# Problems in binding hydroxymethylglutaryl-CoA reductase with a nanobody

The target is hydroxymethylglutaryl-CoA reductase from Chloroflexota; the chain shown may be only one domain of it.

Target sequence: MKIPGFILKRLYVKSSLRRVPGGFQFQLRNSLGSGYAKRVLPLKIDAFTVLPGKTSFEVDGKSTNFEDVDESTPFTLGMNKTTTIRCEYNDLSSGLHTIEMSFEVAGLGILSFNFSDFIE

Starting nanobody, numbered sequentially along the chain: EVQLVESGGGLVQAGGSLRLSCAASGRTSSIYAMGWFRQAPGKERTFVARIFLRVGVAYYADSVKGRFTISRDNAKNTVYLQMNSLKPEDTAIYYCAASNNNIFSGNYDYWGQGTQVTVSS

A model of the two together, with the target as the first chain:
Amino acid sequence: MKIPGFILKRLYVKSSLRRVPGGFQFQLRNSLGSGYAKRVLPLKIDAFTVLPGKTSFEVDGKSTNFEDVDESTPFTLGMNKTTTIRCEYNDLSSGLHTIEMSFEVAGLGILSFNFSDFIE
Amino acid sequence: EVQLVESGGGLVQAGGSLRLSCAASGRTSSIYAMGWFRQAPGKERTFVARIFLRVGVAYYADSVKGRFTISRDNAKNTVYLQMNSLKPEDTAIYYCAASNNNIFSGNYDYWGQGTQVTVSS
């Protein structure tokens, strides 16, 4: 039974969507329990936008590209750790955006959630 | 290992209420969620309710929404199922289940022995 998207949405840190040099970033913070996925799919922005840029995540000062995630180098969410997602995408307009994260869980398939927030 | 012990089952008339308990013992520190399933005679085990222990967020099968409430007492490693407005269709063996390890999996790693709930008309 897949975990509901409204539960996963609680990972998103409200108001963390912001511009950075080269693109934008947002944060996840895990208070649900330890999590592990063997693949992270490219972000989607506003449902109809295919994100062309390079995306990475950073935890405890270590950055990993989405494309380098596999079973030997999984995407993990540790308890009470903040994970910063950075995307090299400069065309994000000011205002409200919906971002979708998708990842592959061994034995379950693709799991997705989305959130909406404002960016200046 | 984790052991789960259900209690509180019994016979109740339609429209009545019953409160189930599930106490977890053993290596409980990695348990992130607990829930209830039920199995009627000759049928598959079906989902009833789940609660995420650290945040207290719960969700339910459509057939029990508004009638059943799952709750937790983390100090006692115990979850409860308050069952109100019971119907004969709620008659089943009720199983407690617990999940550890990967929150993305949604799997249940430990199961109790079950407690019988019988709702008479």

All structures and binding effects here are computed, not measured.

## The CDR3 pocket and the CDR2 loop

The first mutant is R54Y/F104Y. In the starting binder, R54 in CDR2 packs against the target's M79. F104 in CDR3 sits among the target's L8, G35, Y36, A37, L77, F103, V105 and L111. Relative to the starting design, is the R54Y/F104Y mutant a tighter or a looser binder of the target?

Prediction: Looser, by a large margin. The model finds no dependable placement for the mutant, so the starting design remains the best design so far. One likely reason is that tyrosine brings a polar hydroxyl to F104's mostly greasy surroundings, though the pair doesn't show which mutation does the harm.

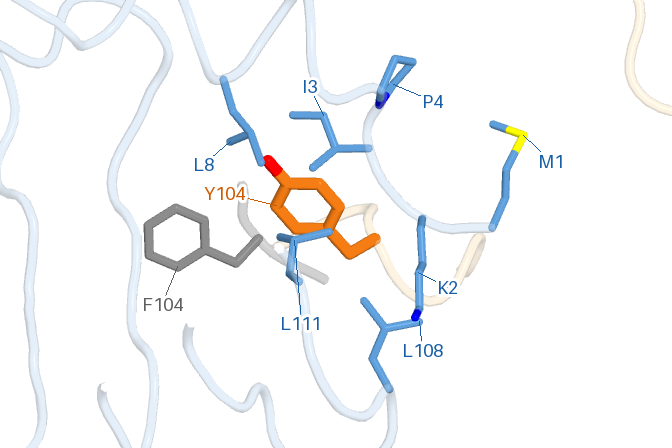
Close-up of F104Y laid onto the earlier design's pose, with the old side chain gray, the new one orange and target residues M1, K2, I3, P4, L8, L108 and L111 blue. In every panel, a dashed line is a polar contact in that particular model; the discussion ignores those that don't recur across predictions.

Next comes F52K/N102G. F52 in CDR2 rests on the target's I3 and I7. N102 in CDR3 packs on the target's G35 and Y36, and its side chain hydrogen-bonds to the backbone of Y36. How does F52K/N102G alter the way the binder recognises the target?

Prediction: Recognition worsens greatly, and the mutant has no trustworthy docked position. Lysine would put a charge beside two nonpolar isoleucines, while glycine has no side chain to make N102's hydrogen bond. Either loss could plausibly matter; the pair doesn't separate them.

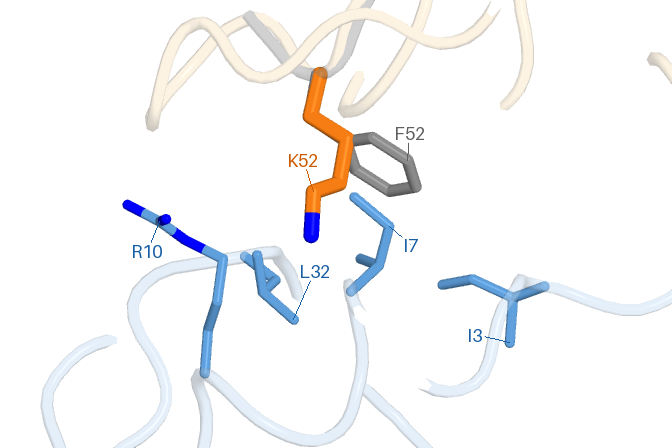
Close-up of F52K laid onto the earlier design's pose, with target residues I3, I7, R10 and L32.

R54S/Y108F returns to position 54, where the binder's arginine packs on the target's M79. Y108, late in CDR3, only brushes the target's M1. Is R54S/Y108F harmful or helpful to the complex with the target?

Prediction: Helpful, by a plain margin. Both mutations are carried forward in the new best design so far. S54 makes only light contact with the target's S31 and M79, F108 still just grazes M1, and F104 gives up its contact with A37. These contacts don't account for the gain.

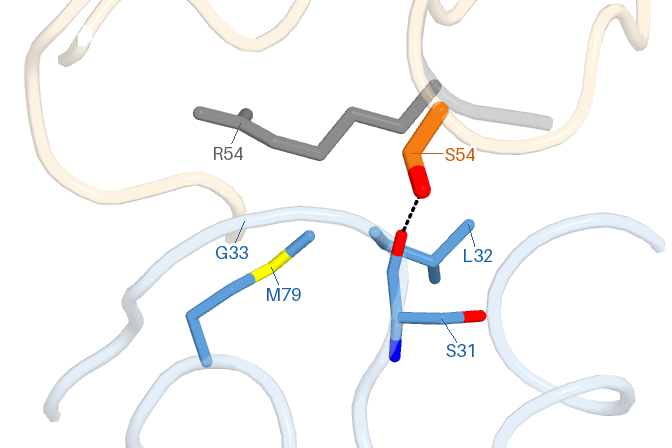
Close-up of R54S, with target residues S31, L32, G33 and M79.

## CDR1 and the far end of CDR3

The next mutant is Y32N/G106D. Y32 in CDR1 packs on the target's G33. G106 in CDR3 lies lightly against the target's M1 and I3. If the designers choose Y32N/G106D, does the binder hold the target more firmly?

Prediction: No, far less firmly. The best design so far stands, because the mutant's binding pose can't be trusted. Asparagine is smaller than tyrosine and aspartate adds a charge, but the contacts don't reveal which change, if either alone, is at fault.

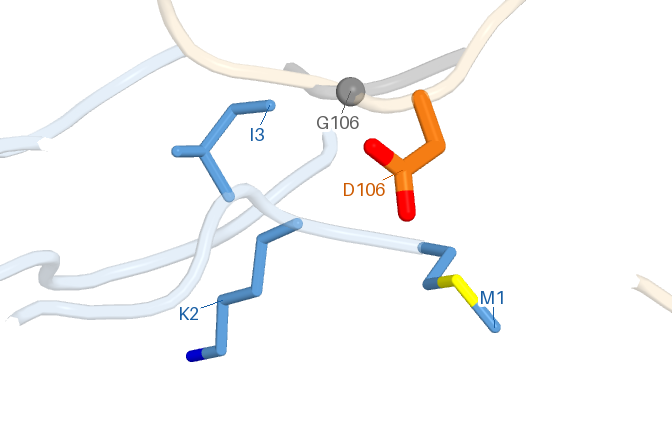
Close-up of G106D, with target residues M1, K2 and I3.

G106D/N107D places two acidic residues next to each other in CDR3. The glycine lightly touches the target's M1 and I3, and N107 lightly touches M1. Is the G106D/N107D mutant a stronger binder?

Prediction: No, it's a much weaker binder, and the model offers no reliable pose. The best design so far is unchanged. Neighbouring negative charges tend to repel each other, which may be part of the trouble, but the two mutations aren't tested apart here.

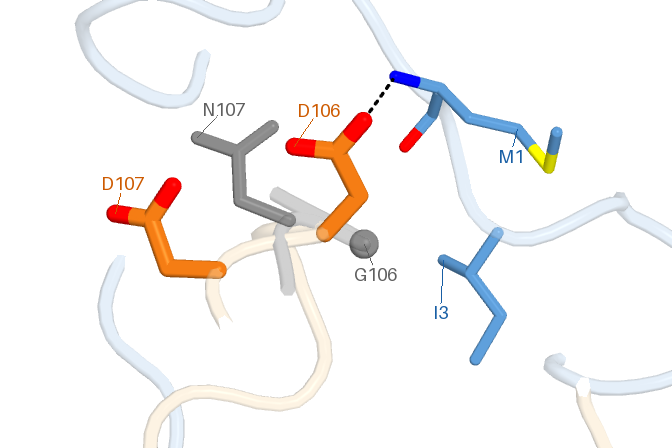
Close-up of G106D and N107D, with target residues M1 and I3.

## Across the three loops

In Y59H/F104L, both old residues are aromatic. Y59 in CDR2 packs on the target's P4 and F6. F104 in CDR3 packs on L8, G35, Y36, L77, F103 and V105. Relative to the best design so far, is the Y59H/F104L mutant a tighter or a looser binder?

Prediction: Looser, by a large margin, so neither mutation is kept. No convincing arrangement of the complex emerges. Leucine is greasy but smaller than phenylalanine and lacks its ring, so it may fill the pocket less well; Y59H could equally contribute.

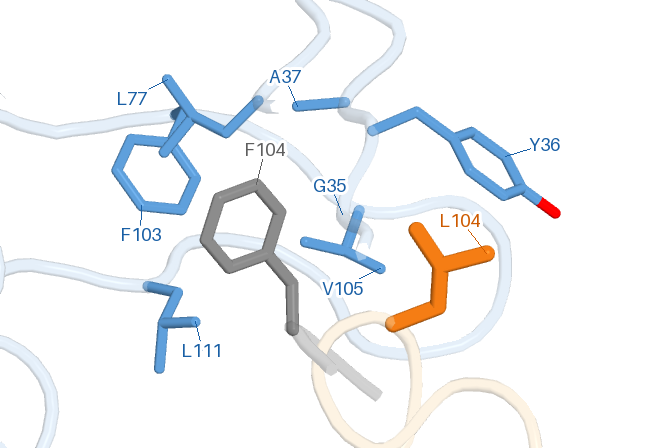
Close-up of F104L laid onto the earlier design's pose, with target residues G35, Y36, A37, L77, F103, V105 and L111.

Y32N now appears with a different partner, in Y32N/N100A. Y32 in CDR1 packs on the target's G33, while N100 in CDR3 has no steady contact with the target. How does Y32N/N100A alter the way the binder recognises the target?

Prediction: Recognition improves plainly, and both mutations join the best design so far. N32 still packs on the target's G33, and A100 still has no steady contact. The contacts are essentially the same, so they leave the improvement unexplained.

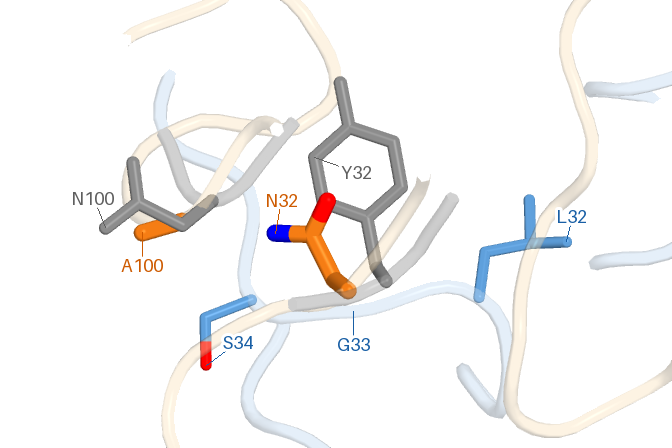
Close-up of Y32N and N100A, with target residues L32, G33 and S34.

V57W/F104Y pairs a large aromatic in CDR2 with a second look at tyrosine in the CDR3 pocket. V57 packs on the target's R10; F104 packs on L8, G35, Y36 and L77. Is V57W/F104Y harmful or helpful to the complex with the target?

Prediction: Harmful, and severely so. The mutant has no dependable pose and is set aside. As before, a polar hydroxyl at 104 may suit the greasy pocket poorly, but tryptophan is also much bulkier than valine, and the blame can't be divided.

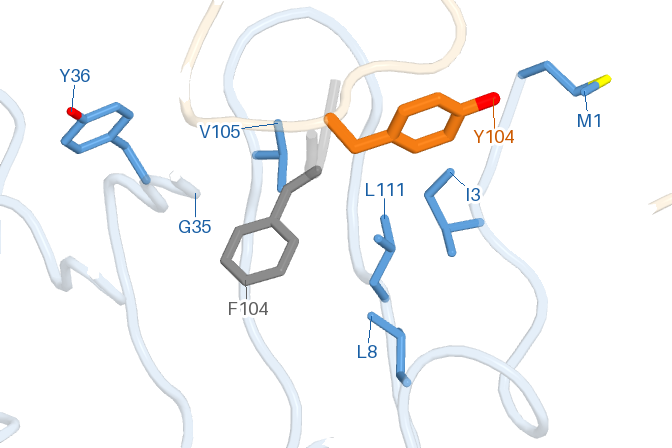
Close-up of F104Y laid onto the earlier design's pose, with target residues M1, I3, L8, G35, Y36, V105 and L111.

G106D also returns, this time in A33S/G106D. A33 in CDR1 has no steady contact with the target, and G106 in CDR3 only skims the target's M1 and I3. If the designers choose A33S/G106D, does the binder hold the target more firmly?

Prediction: Yes, plainly more firmly, and both mutations are carried forward. D106 now packs on the target's L108, V57 adds a contact with I7, and F104 adds one with L111. S33 still has no steady contact. Aspartate offers a side chain where glycine has none, which may help, though the pair leaves the credit shared.

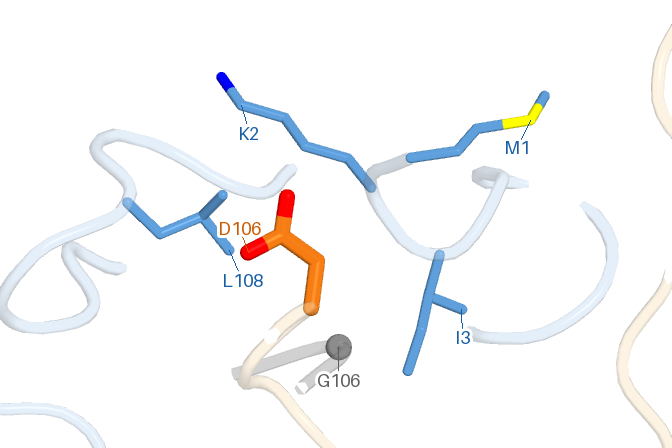
Close-up of G106D, with target residues M1, K2, I3 and L108.

Y59H comes back in Y59H/N102S. In the best design so far, Y59 packs on the target's M1, I3, P4, F6 and I7. N102 packs on G35 and Y36 and hydrogen-bonds through its side chain to the backbone of Y36. Is the Y59H/N102S mutant a stronger binder?

Prediction: No, it's a much weaker binder, without a credible pose, and the best design so far stays in place. Histidine is smaller and more polar than tyrosine, so it may cover this largely nonpolar patch less well. Serine's shorter side chain may also matter.

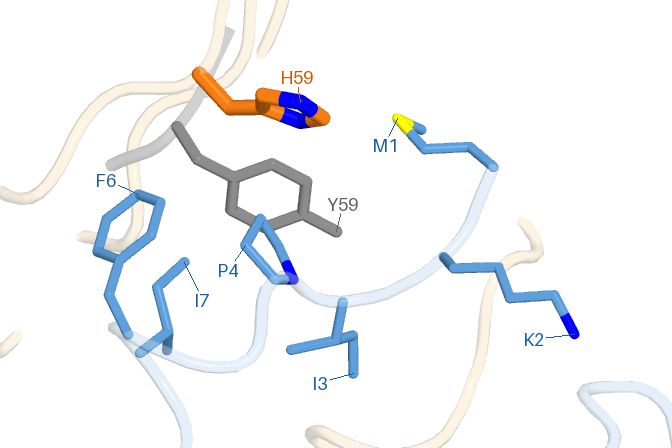
Close-up of Y59H, with target residues M1, K2, I3, P4, F6 and I7.

## The tip of CDR3

I103Y is a single mutation. I103 packs on the target's L32, G33 and S34, and shares a backbone-to-backbone hydrogen bond with S34. Relative to the best design so far, is the I103Y mutant a tighter or a looser binder?

Prediction: Looser, by a large margin; I103 stays. The model can't place the mutant with confidence. With only one change, the predicted loss belongs to tyrosine itself, whose larger, partly polar side chain may not fit where isoleucine does.

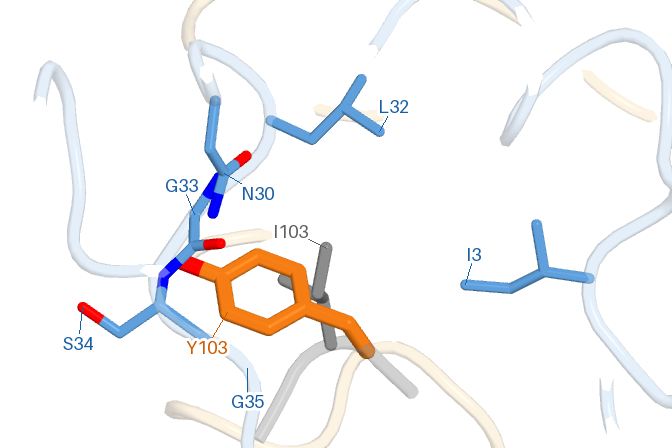
Close-up of I103Y laid onto the earlier design's pose, with target residues I3, N30, L32, G33, S34 and G35.

N102S/F104L alters the residues on either side of I103. N102 packs on the target's G35 and Y36 and hydrogen-bonds to Y36's backbone. F104 packs on L8, G35, Y36, L77, F103, V105 and L111. How does N102S/F104L alter the way the binder recognises the target?

Prediction: Recognition worsens greatly, no sound pose is found, and neither mutation is kept. Serine is shorter than asparagine and leucine smaller than phenylalanine, so reduced reach and filling are plausible causes. Their separate effects remain unknown.

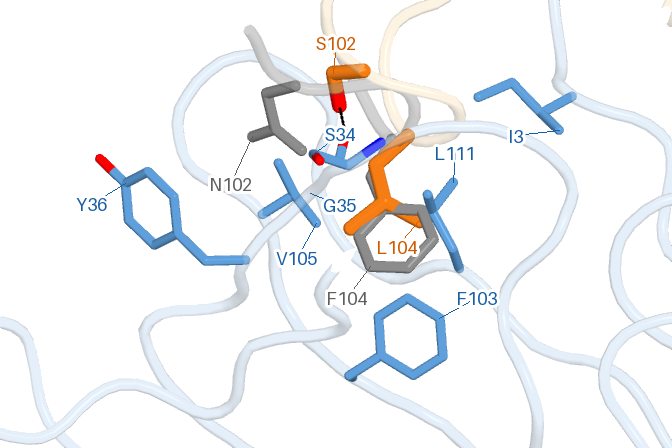
Close-up of F104L and N102S, with target residues I3, S34, G35, Y36, F103, V105 and L111.

## CDR2 beside CDR3

F52Y is another single mutation. F52 in CDR2 packs on the target's I3, I7 and L32, all nonpolar. Is F52Y harmful or helpful to the complex with the target?

Prediction: Harmful, by a large margin, with the binding pose left unresolved. F52 is retained in the best design so far. Tyrosine differs from phenylalanine by one hydroxyl, so the likely problem is a polar group against a greasy patch.

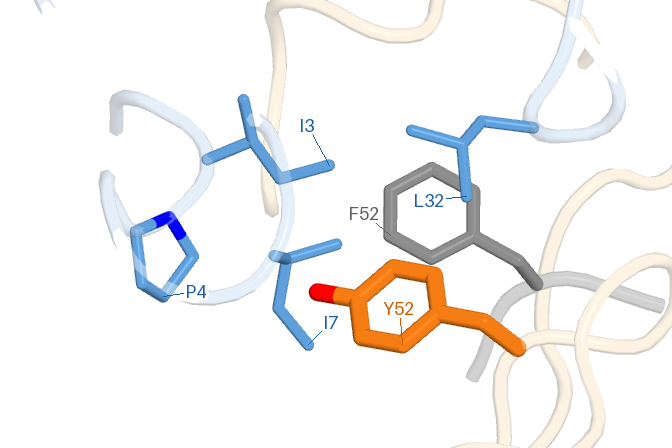
Close-up of F52Y, with target residues I3, P4, I7 and L32.

I103L/D106G changes two CDR3 positions. I103 packs on the target's L32, G33 and S34 and shares a backbone-to-backbone hydrogen bond with S34. D106 packs on L108. If the designers choose I103L/D106G, does the binder hold the target more firmly?

Prediction: No, plainly less firmly, so I103 and D106 both stay. L103 keeps the backbone hydrogen bond but no longer packs on S34. G106 falls back to faint contact with M1 and I3, and V57 loses I7. The lost packing fits the weaker prediction, without showing which mutation matters more.

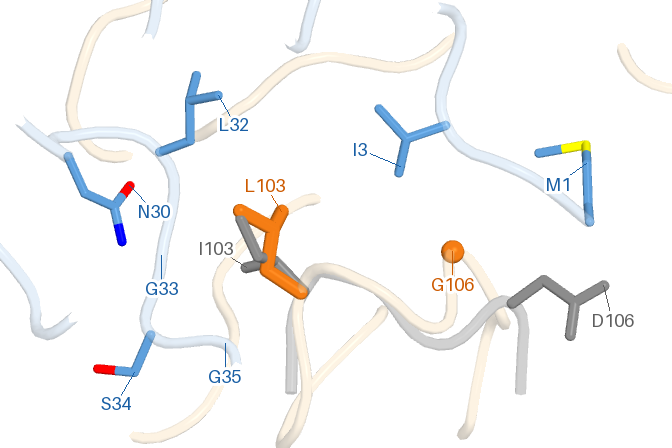
Close-up of I103L and D106G, with target residues M1, I3, N30, L32, G33, S34 and G35.

R50G/V55S falls within CDR2. R50 lies only lightly against the target's I3, and V55 packs on S31. Is the R50G/V55S mutant a stronger binder?

Prediction: No, it's a much weaker binder, and its pose is too uncertain to read. The best design so far is unchanged. Both replacements are smaller, so lost bulk may contribute, but the light contact of R50 and the single contact of V55 hardly explain so large a drop.

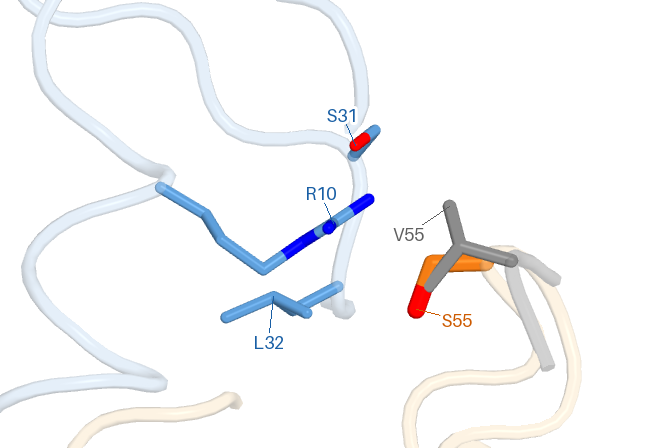
Close-up of V55S laid onto the earlier design's pose, with target residues R10, S31 and L32.

F52I revisits the CDR2 position that packs on the target's I3, I7 and L32, again as a single mutation. Relative to the best design so far, is the F52I mutant a tighter or a looser binder?

Prediction: Tighter, by a plain margin, and F52I is carried forward. I52 packs on L32 alone. Elsewhere, S54 gains a side-chain hydrogen bond to L32's backbone, Y59 reaches K2, and F104 gains L11 but loses V105. Isoleucine stays nonpolar while taking a different shape, which may allow these shifts.

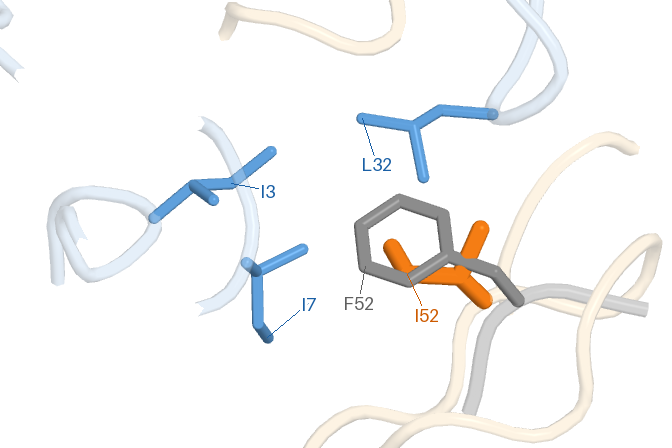
Close-up of F52I, with target residues I3, I7 and L32.

This last mutant is the overall best, and is predicted to bind far better than the starting design. It carries Y32N, A33S, F52I, R54S, N100A, G106D and Y108F.

Final sequence: EVQLVESGGGLVQAGGSLRLSCAASGRTSSINSMGWFRQAPGKERTFVARIILSVGVAYYADSVKGRFTISRDNAKNTVYLQMNSLKPEDTAIYYCAASANNIFSDNFDYWGQGTQVTVSS

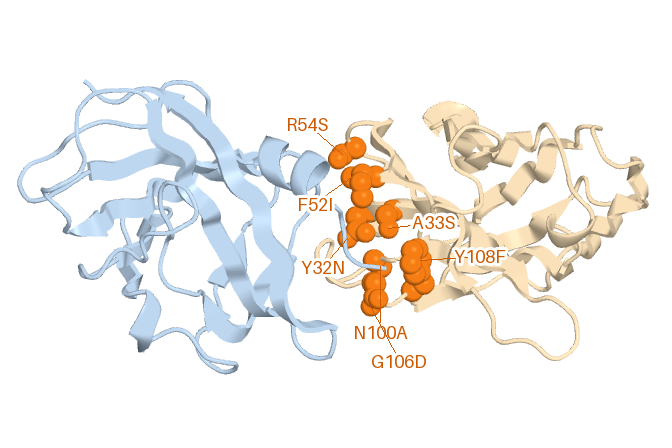
The whole final complex, with the target pale blue, the binder pale orange and the side chains that differ from the start shown as orange spheres.

## What this target wants from a binder

The predictions favor a greasy, aromatic anchor at binder position 104, set among the target's L8, L11, G35, Y36, L77, F103 and L111. Tyrosine and leucine each fare far worse there in two different pairs, though never alone. Beside it, N102 is best kept for its packing and its hydrogen bond to Y36's backbone; glycine and serine both appear in much weaker mutants, again only in pairs.

At 103, isoleucine suits the target's L32, G33 and S34. Tyrosine alone is strongly disfavored, and leucine is worse in the company of D106G.

In CDR2, position 52 wants a nonpolar side chain without a hydroxyl or charge: isoleucine beats phenylalanine, tyrosine alone is far worse, and lysine fares badly in a pair. Y59 is worth keeping across the target's M1 to P4 and I7, since both pairs with histidine fail. Serine at 54 can hydrogen-bond to the backbones of S31 and L32, although it entered together with Y108F.

Some positions depend on company. Aspartate at 106 packs on L108 and hydrogen-bonds to M1's backbone in the final design, yet G106D appears in two much weaker mutants before it succeeds beside A33S. Y32N likewise fails in one pair and succeeds in another. The predictions favor testing such mutations in more than one background, and avoiding polar or undersized replacements where the binder meets the target's greasy surfaces.